Client: The target is a mammalian C-X-C motif chemokine: MLLLLLLAIHRQATGTIVASELRCQCLNTVQRIDFQDIQSLKVTPPGPHCQQTEVIATLKNGQDVCLNPEAPLVQRIIQKILKT

My starting design is an antibody Fv: VH: DVQLQESGPSLVKPSQTLSLTCSVTGDSIATGIWSWIRKFPGNRLEYMGYVDFFGYAYYNPSLKSRISITRDTSKNQYYLDLNSVTTEDTATYYCANLNYGYWGQGTLVTVSA VL: DIVLTQSPATLSVTPGNSVSLSCRASQSVYTSLHWYQQKSHESPRLLIKAASTLMSGIPSRFSGSGSGTDFTLSINSVETEDFGMYFCQQDKKEPVTFGGGTKLEIK

With each chain numbered sequentially, where is the site?

Consultant: It spans a target loop, L27 to D34, and helical surfaces that include F35, Q36, L73, R76 and I77. The light chain meets the start of the loop, and the heavy chain covers its end and the helices. All structures and outcomes here are computed, with no experimental confirmation.

Client: Where does the candidate with heavy-chain N97K/light-chain S32N land relative to the start?

Consultant: Above it in the predictions, so both edits carry forward. Both old residues only grazed the target. Heavy-chain K97 now forms a salt bridge with target D34, displacing heavy-chain N99 as a partner, while light-chain N32 hydrogen-bonds to target N28 and the T29 backbone. Either edit could supply the gain.

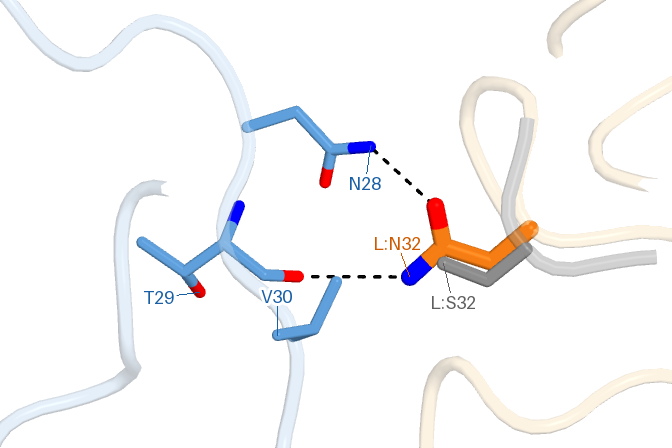
Light-chain S32N beside target N28, T29 and V30, with the old side chain gray, the new one orange and target residues blue. These views use one predicted model apiece and draw its polar contacts as dashes; some don't hold up in repeat predictions, and the text doesn't count them.

Client: Does light-chain E94Y improve binding, or is it a liability?

Consultant: It's a large predicted liability. E94 formed a salt bridge with target R32, and with tyrosine no reliable pose emerges. A bulky, neutral ring probably cannot replace that charge pairing.

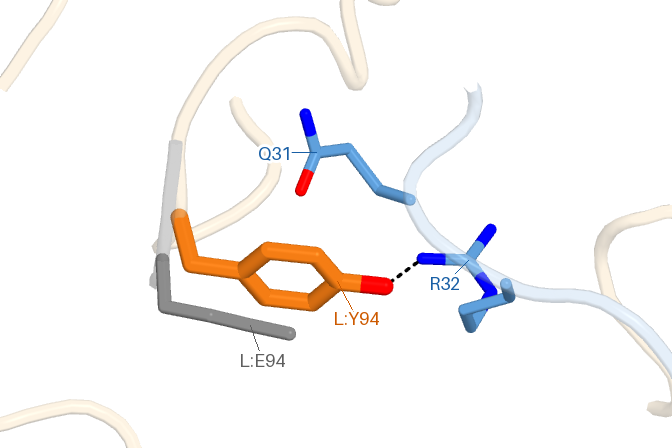
Light-chain E94Y beside target Q31 and R32.

Client: Does light-chain N32K disrupt association with the target?

Consultant: Yes, predicted association suffers badly, and the binder cannot be placed with confidence. Asparagine's compact amide bonded to target N28 and the T29 backbone. Lysine is longer and cannot accept hydrogen bonds, so it may fit poorly.

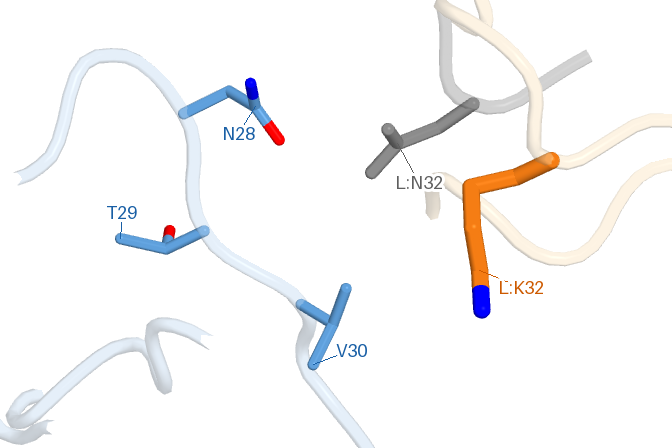
Light-chain N32K beside target N28, T29 and V30.

Client: Explain what heavy-chain T31I/light-chain E94N does to binding.

Consultant: It greatly impairs predicted binding. Isoleucine still rests against target Q36 but lacks threonine's hydrogen-bonding hydroxyl. Light-chain N94 trades the salt bridge with target R32 for a backbone hydrogen bond to Q31, and light-chain N32 and K92 each lose a bond to the loop. Either edit could be responsible.

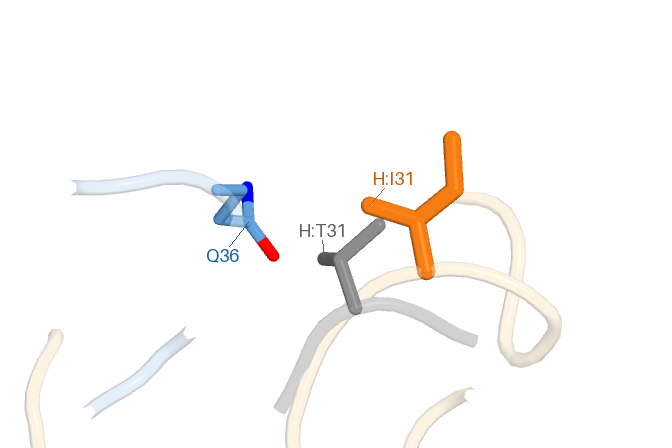
Heavy-chain T31I beside target Q36.

Client: Where does heavy-chain L98M with light-chain T31E/N32K land relative to the best design so far?

Consultant: Far below it, with no dependable predicted pose. Heavy-chain L98 and light-chain T31 only skimmed target R32 and N28, respectively. N32K, which removes the amide bonded to the loop, was already very costly alone and may suffice to explain this.

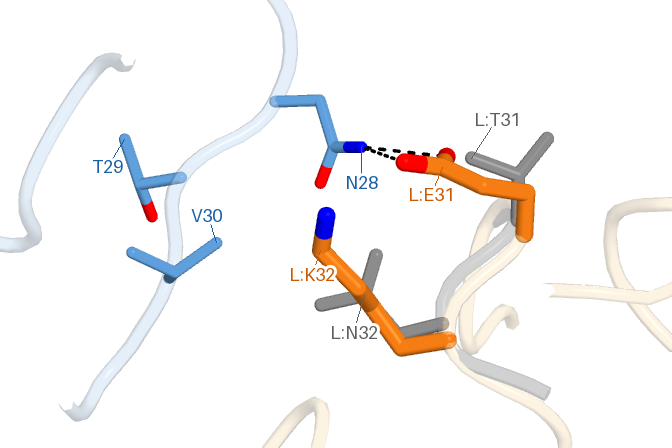
Light-chain T31E/N32K beside target N28, T29 and V30.

Client: Does heavy-chain N99H/Y100F improve binding, or is it a liability?

Consultant: It's a predicted liability. Y100 hydrogen-bonded to target D34 and D37, whereas phenylalanine merely brushes R32. Position 99 stays marginal. The missing hydroxyl plausibly outweighs new packing of heavy-chain L98 against target R32 and I33, though the edits aren't separated.

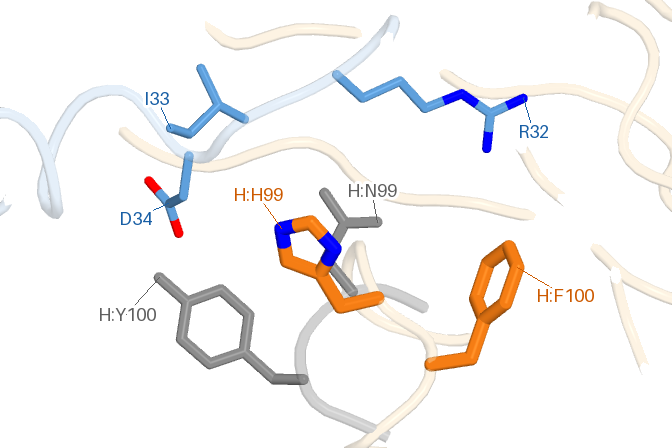
Heavy-chain N99H/Y100F near target R32, I33 and D34, with the old binder laid onto the new pose.

Client: Does heavy-chain G32K/N99R with light-chain K93L disrupt association?

Consultant: No, association is predicted to improve, and this becomes the best design so far. Heavy-chain K32 lies against target D34, which glycine hardly reached, while the other edited residues stay peripheral. Heavy-chain T31 gains backbone-to-backbone hydrogen bonds with target F35 and Q36, and heavy-chain Y50 bonds to target R76. Positive charge near D34 may help, but the edits share the credit.

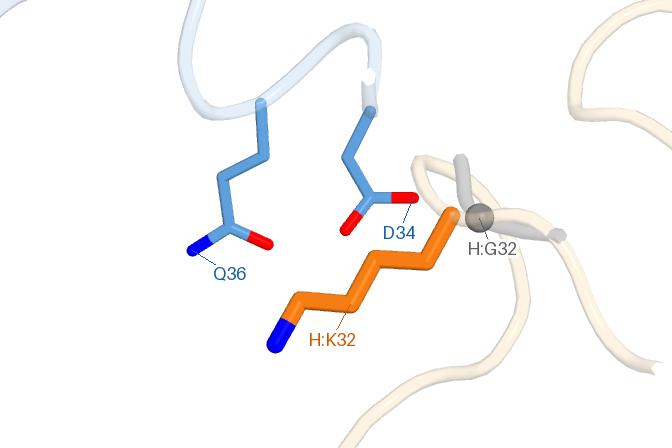
Heavy-chain G32K beside target D34 and Q36.

Client: What does heavy-chain I33K/L98Q do to binding?

Consultant: It severely impairs modelled binding and leaves the pose uncertain. Heavy-chain I33 nestled against target R32, I33 and L73, while L98 made little contact. Lysine would put a positive charge beside an arginine and hydrophobic side chains, a likely mismatch.

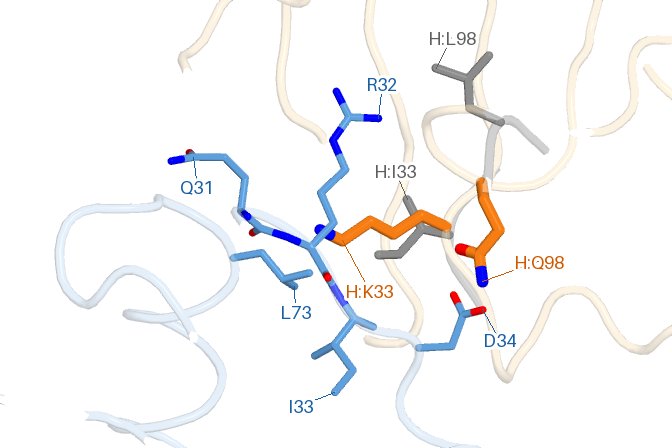
Heavy-chain I33K/L98Q laid onto the earlier design's pose, near target R32, I33, D34 and L73.

Client: Where does the heavy-chain T31F/K32H/D52Y candidate land?

Consultant: Far below the best design so far, with no trustworthy predicted pose. The old residues supplied hydrogen bonding to target Q36, packing against D34 and a salt bridge to R76. Rings may crowd these polar spots, though no single edit can be blamed.

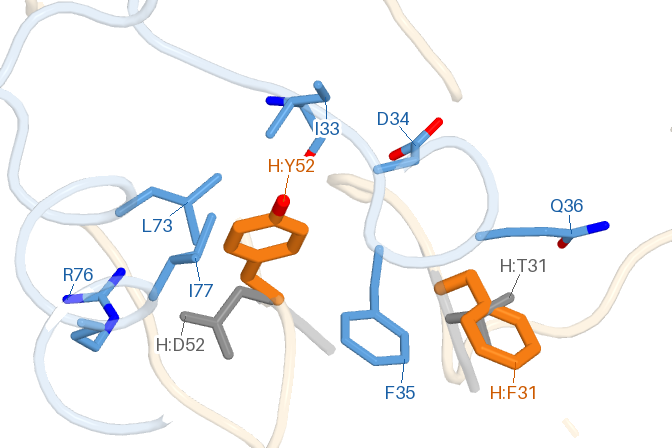
Heavy-chain T31F/D52Y laid onto the earlier design's pose, near target F35, Q36, L73 and R76.

Client: Is heavy-chain F53I an improvement or a liability?

Consultant: A major liability for predicted binding. Phenylalanine spanned target D34, F35, L73 and I77, but isoleucine reaches only F35, and heavy-chain T31 loses its backbone bonds. Hydrophobicity alone seems insufficient, as this patch appears to need the ring's breadth.

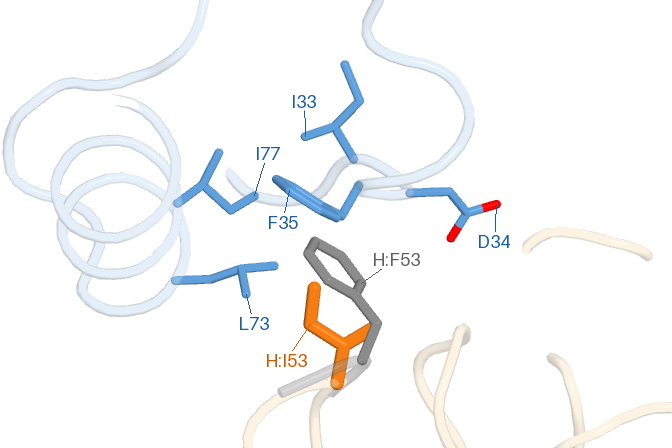
Heavy-chain F53I among target D34, F35, L73 and I77.

Client: Does heavy-chain I33L/Y50L/Y100D disrupt association?

Consultant: No, predicted association is about the same, and the edits aren't kept. Both leucines still contact target R32, but L33 loses target I33 and L50 cannot hydrogen-bond to R76. D100 sits near the like charge of target D34, and heavy-chain D52 loses its salt bridge. In possible compensation, heavy-chain Y58 engages target L73 and R76, and heavy-chain R99 pairs with D34.

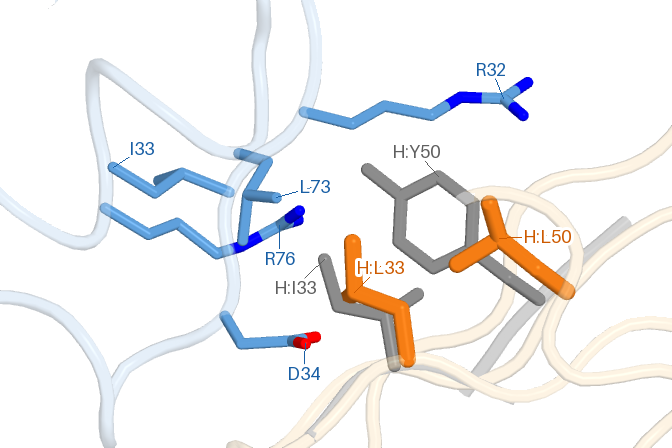
Heavy-chain I33L/Y50L near target R32, I33, L73 and R76.

Client: Explain what heavy-chain F53L with light-chain Y30R/E94S does to binding.

Consultant: It sharply impairs predicted binding, and no clear pose remains. The candidate gives up the ring on the target's hydrophobic patch, the tyrosine against N28 and the acid paired with R32. Earlier edits at heavy-chain 53 and light-chain 94 make both plausible causes.

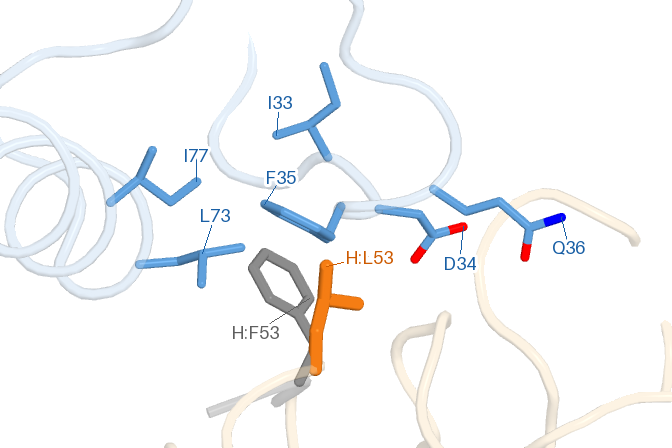
Heavy-chain F53L laid onto the earlier design's pose, near target F35, L73 and I77.

Client: Where does heavy-chain D52P with light-chain D91E/V96R land?

Consultant: Far below the best design so far, with the modelled arrangement unresolved. Proline removes the acid that paired with target R76 and may distort the binder's loop. The light-chain residues had only glancing contacts, but an arginine at 96 could repel target R32.

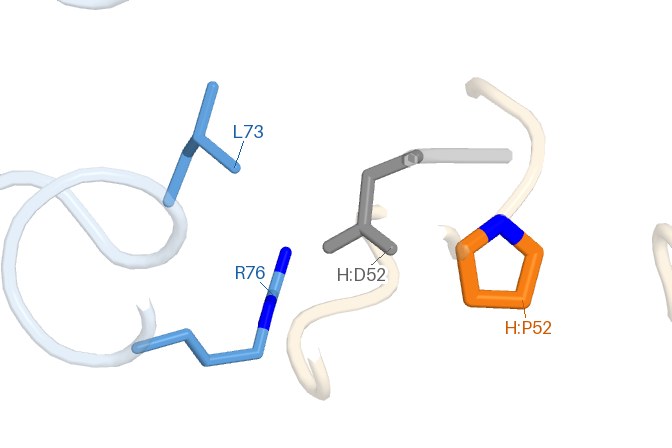
Heavy-chain D52P laid onto the earlier design's pose, near target L73 and R76.

Client: Does heavy-chain I33S/F53R with light-chain Y30M help binding or hurt it?

Consultant: It is predicted to hurt greatly, and yields no credible pose. Both heavy-chain residues leaned on target L73, so polar replacements probably suit that surface poorly. The effect of removing the tyrosine beside target N28 can't be separated out.

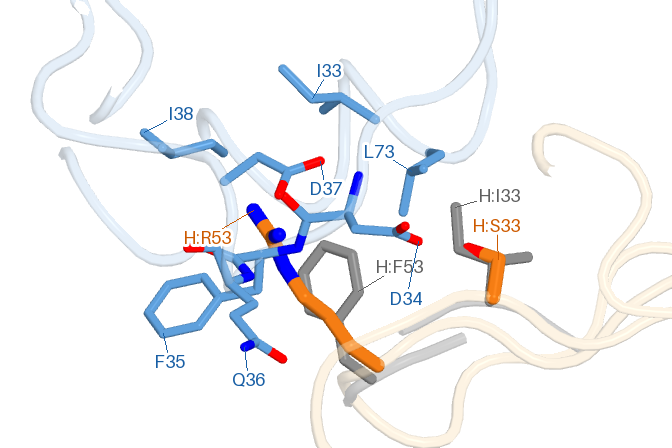
Heavy-chain I33S/F53R laid onto the earlier design's pose, near target I33, D34, F35 and L73.

Client: Does heavy-chain K32S disrupt association?

Consultant: Yes, predicted association weakens. Serine hydrogen-bonds to target Q36 instead of lying against D34. Heavy-chain R99 gains a salt bridge to D34, but heavy-chain K97 loses its own, and heavy-chain Y50 loses its bond to target R76. The lysine may therefore help organize the surrounding contacts.

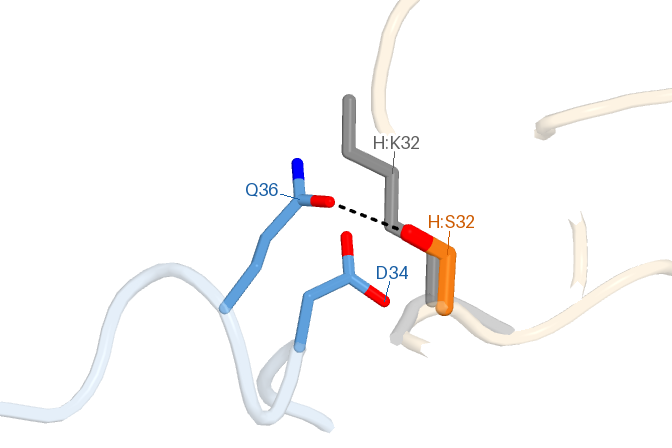
Heavy-chain K32S beside target D34 and Q36.

Client: What does light-chain N32S/L93N do to binding?

Consultant: It strongly impairs computed binding. Serine makes no lasting contact where asparagine bonded to target N28 and T29, while position 93 stays at the fringe. Heavy-chain T31 and Y50 also lose hydrogen bonds. Serine is probably too short, although L93N may contribute.

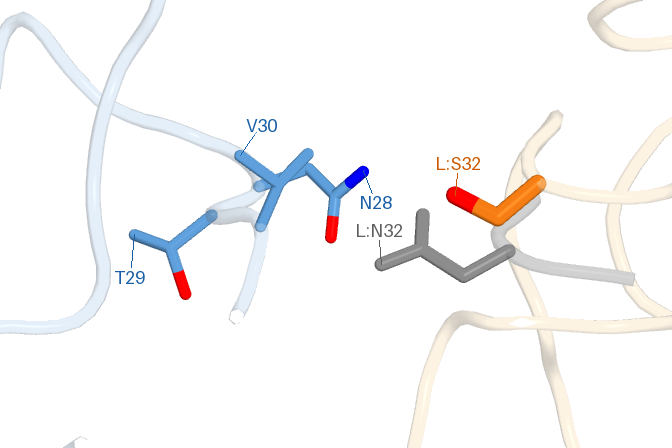
Light-chain N32S beside target N28, T29 and V30.

Client: Where does the heavy-chain T31H/D52Q/A57W candidate land?

Consultant: Far below the best design so far, and the prediction cannot settle on a pose. It removes the threonine bonded to target Q36 and the charge paired with R76, and adds bulk where alanine scarcely met R76. Any of these could matter.

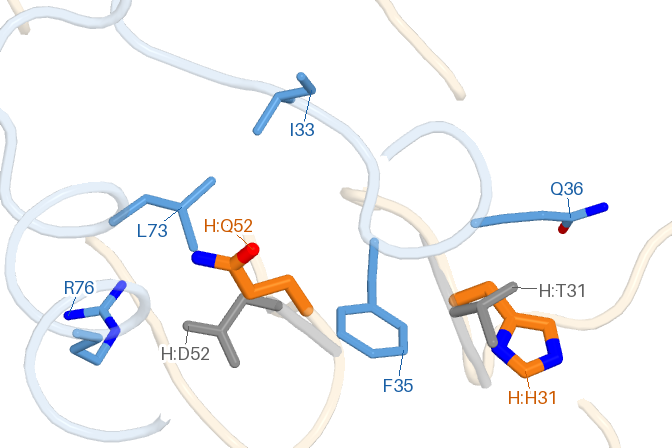
Heavy-chain T31H/D52Q laid onto the earlier design's pose, near target F35, Q36, L73 and R76.

Client: Does heavy-chain I33V improve binding, or is it a liability?

Consultant: It improves predicted binding and is kept. Valine retains the backbone hydrogen bond to target D34 but loses isoleucine's packing against target R32, I33 and L73. Those contacts don't explain the gain, though a smaller hydrophobic side chain might let its neighbors settle better.

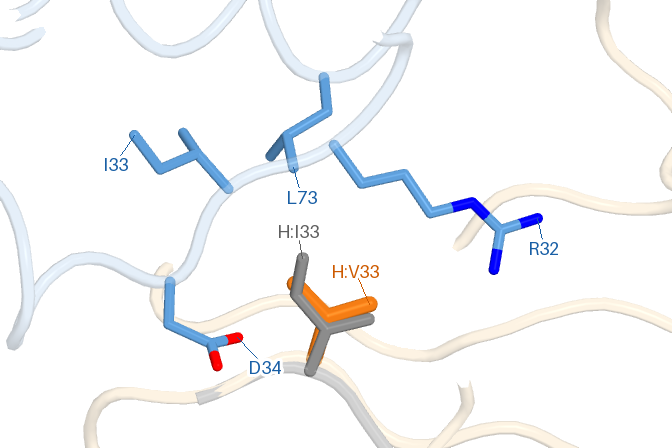
Heavy-chain I33V near target R32, I33, D34 and L73.

Client: Which design is best overall?

Consultant: The one carrying heavy-chain G32K/I33V/N97K/N99R and light-chain S32N/K93L. It is predicted to bind far better than the start, with a confidently modelled interface.

Its sequence is: VH: DVQLQESGPSLVKPSQTLSLTCSVTGDSIATKVWSWIRKFPGNRLEYMGYVDFFGYAYYNPSLKSRISITRDTSKNQYYLDLNSVTTEDTATYYCAKLRYGYWGQGTLVTVSA VL: DIVLTQSPATLSVTPGNSVSLSCRASQSVYTNLHWYQQKSHESPRLLIKAASTLMSGIPSRFSGSGSGTDFTLSINSVETEDFGMYFCQQDKLEPVTFGGGTKLEIK

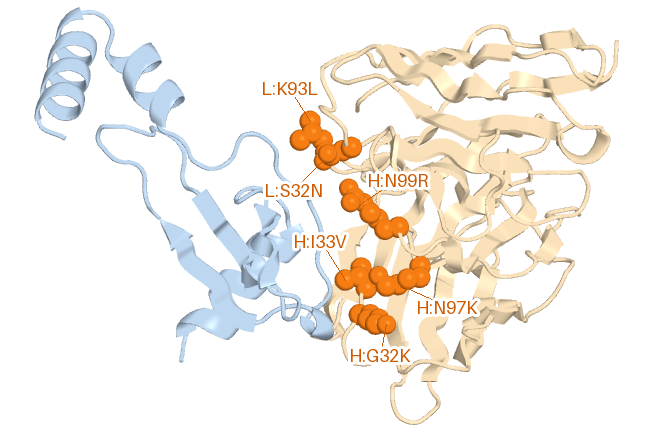
The whole final complex, with the target pale blue, the binder pale orange and side chains that differ from the start as orange spheres.

Client: What does this target want from a binder?

Consultant: The predictions favor an aromatic anchor surrounded by matched charges. Heavy-chain F53 covers target F35, L73 and I77, with heavy-chain F54 and Y56 along R76 and K80. Acids at light-chain 94 and heavy-chain 52 pair with target R32 and R76, respectively. Target D34 is met by heavy-chain lysines at 32 and 97 and a hydrogen bond from heavy-chain Y100.

They also favor compact polar side chains, with light-chain N32 at target N28 and T29, and heavy-chain T31 at target Q36. Heavy-chain 33 does best with a small hydrophobic valine.

The clearest things to avoid, each seen as a lone edit, are tyrosine at light-chain 94, lysine at light-chain 32, isoleucine at heavy-chain 53 and serine at heavy-chain 32. Bulk at heavy-chain 31, polar residues at heavy-chain 33 and loss of the acid at heavy-chain 52 also look unfavorable, though that evidence comes only from combined edits.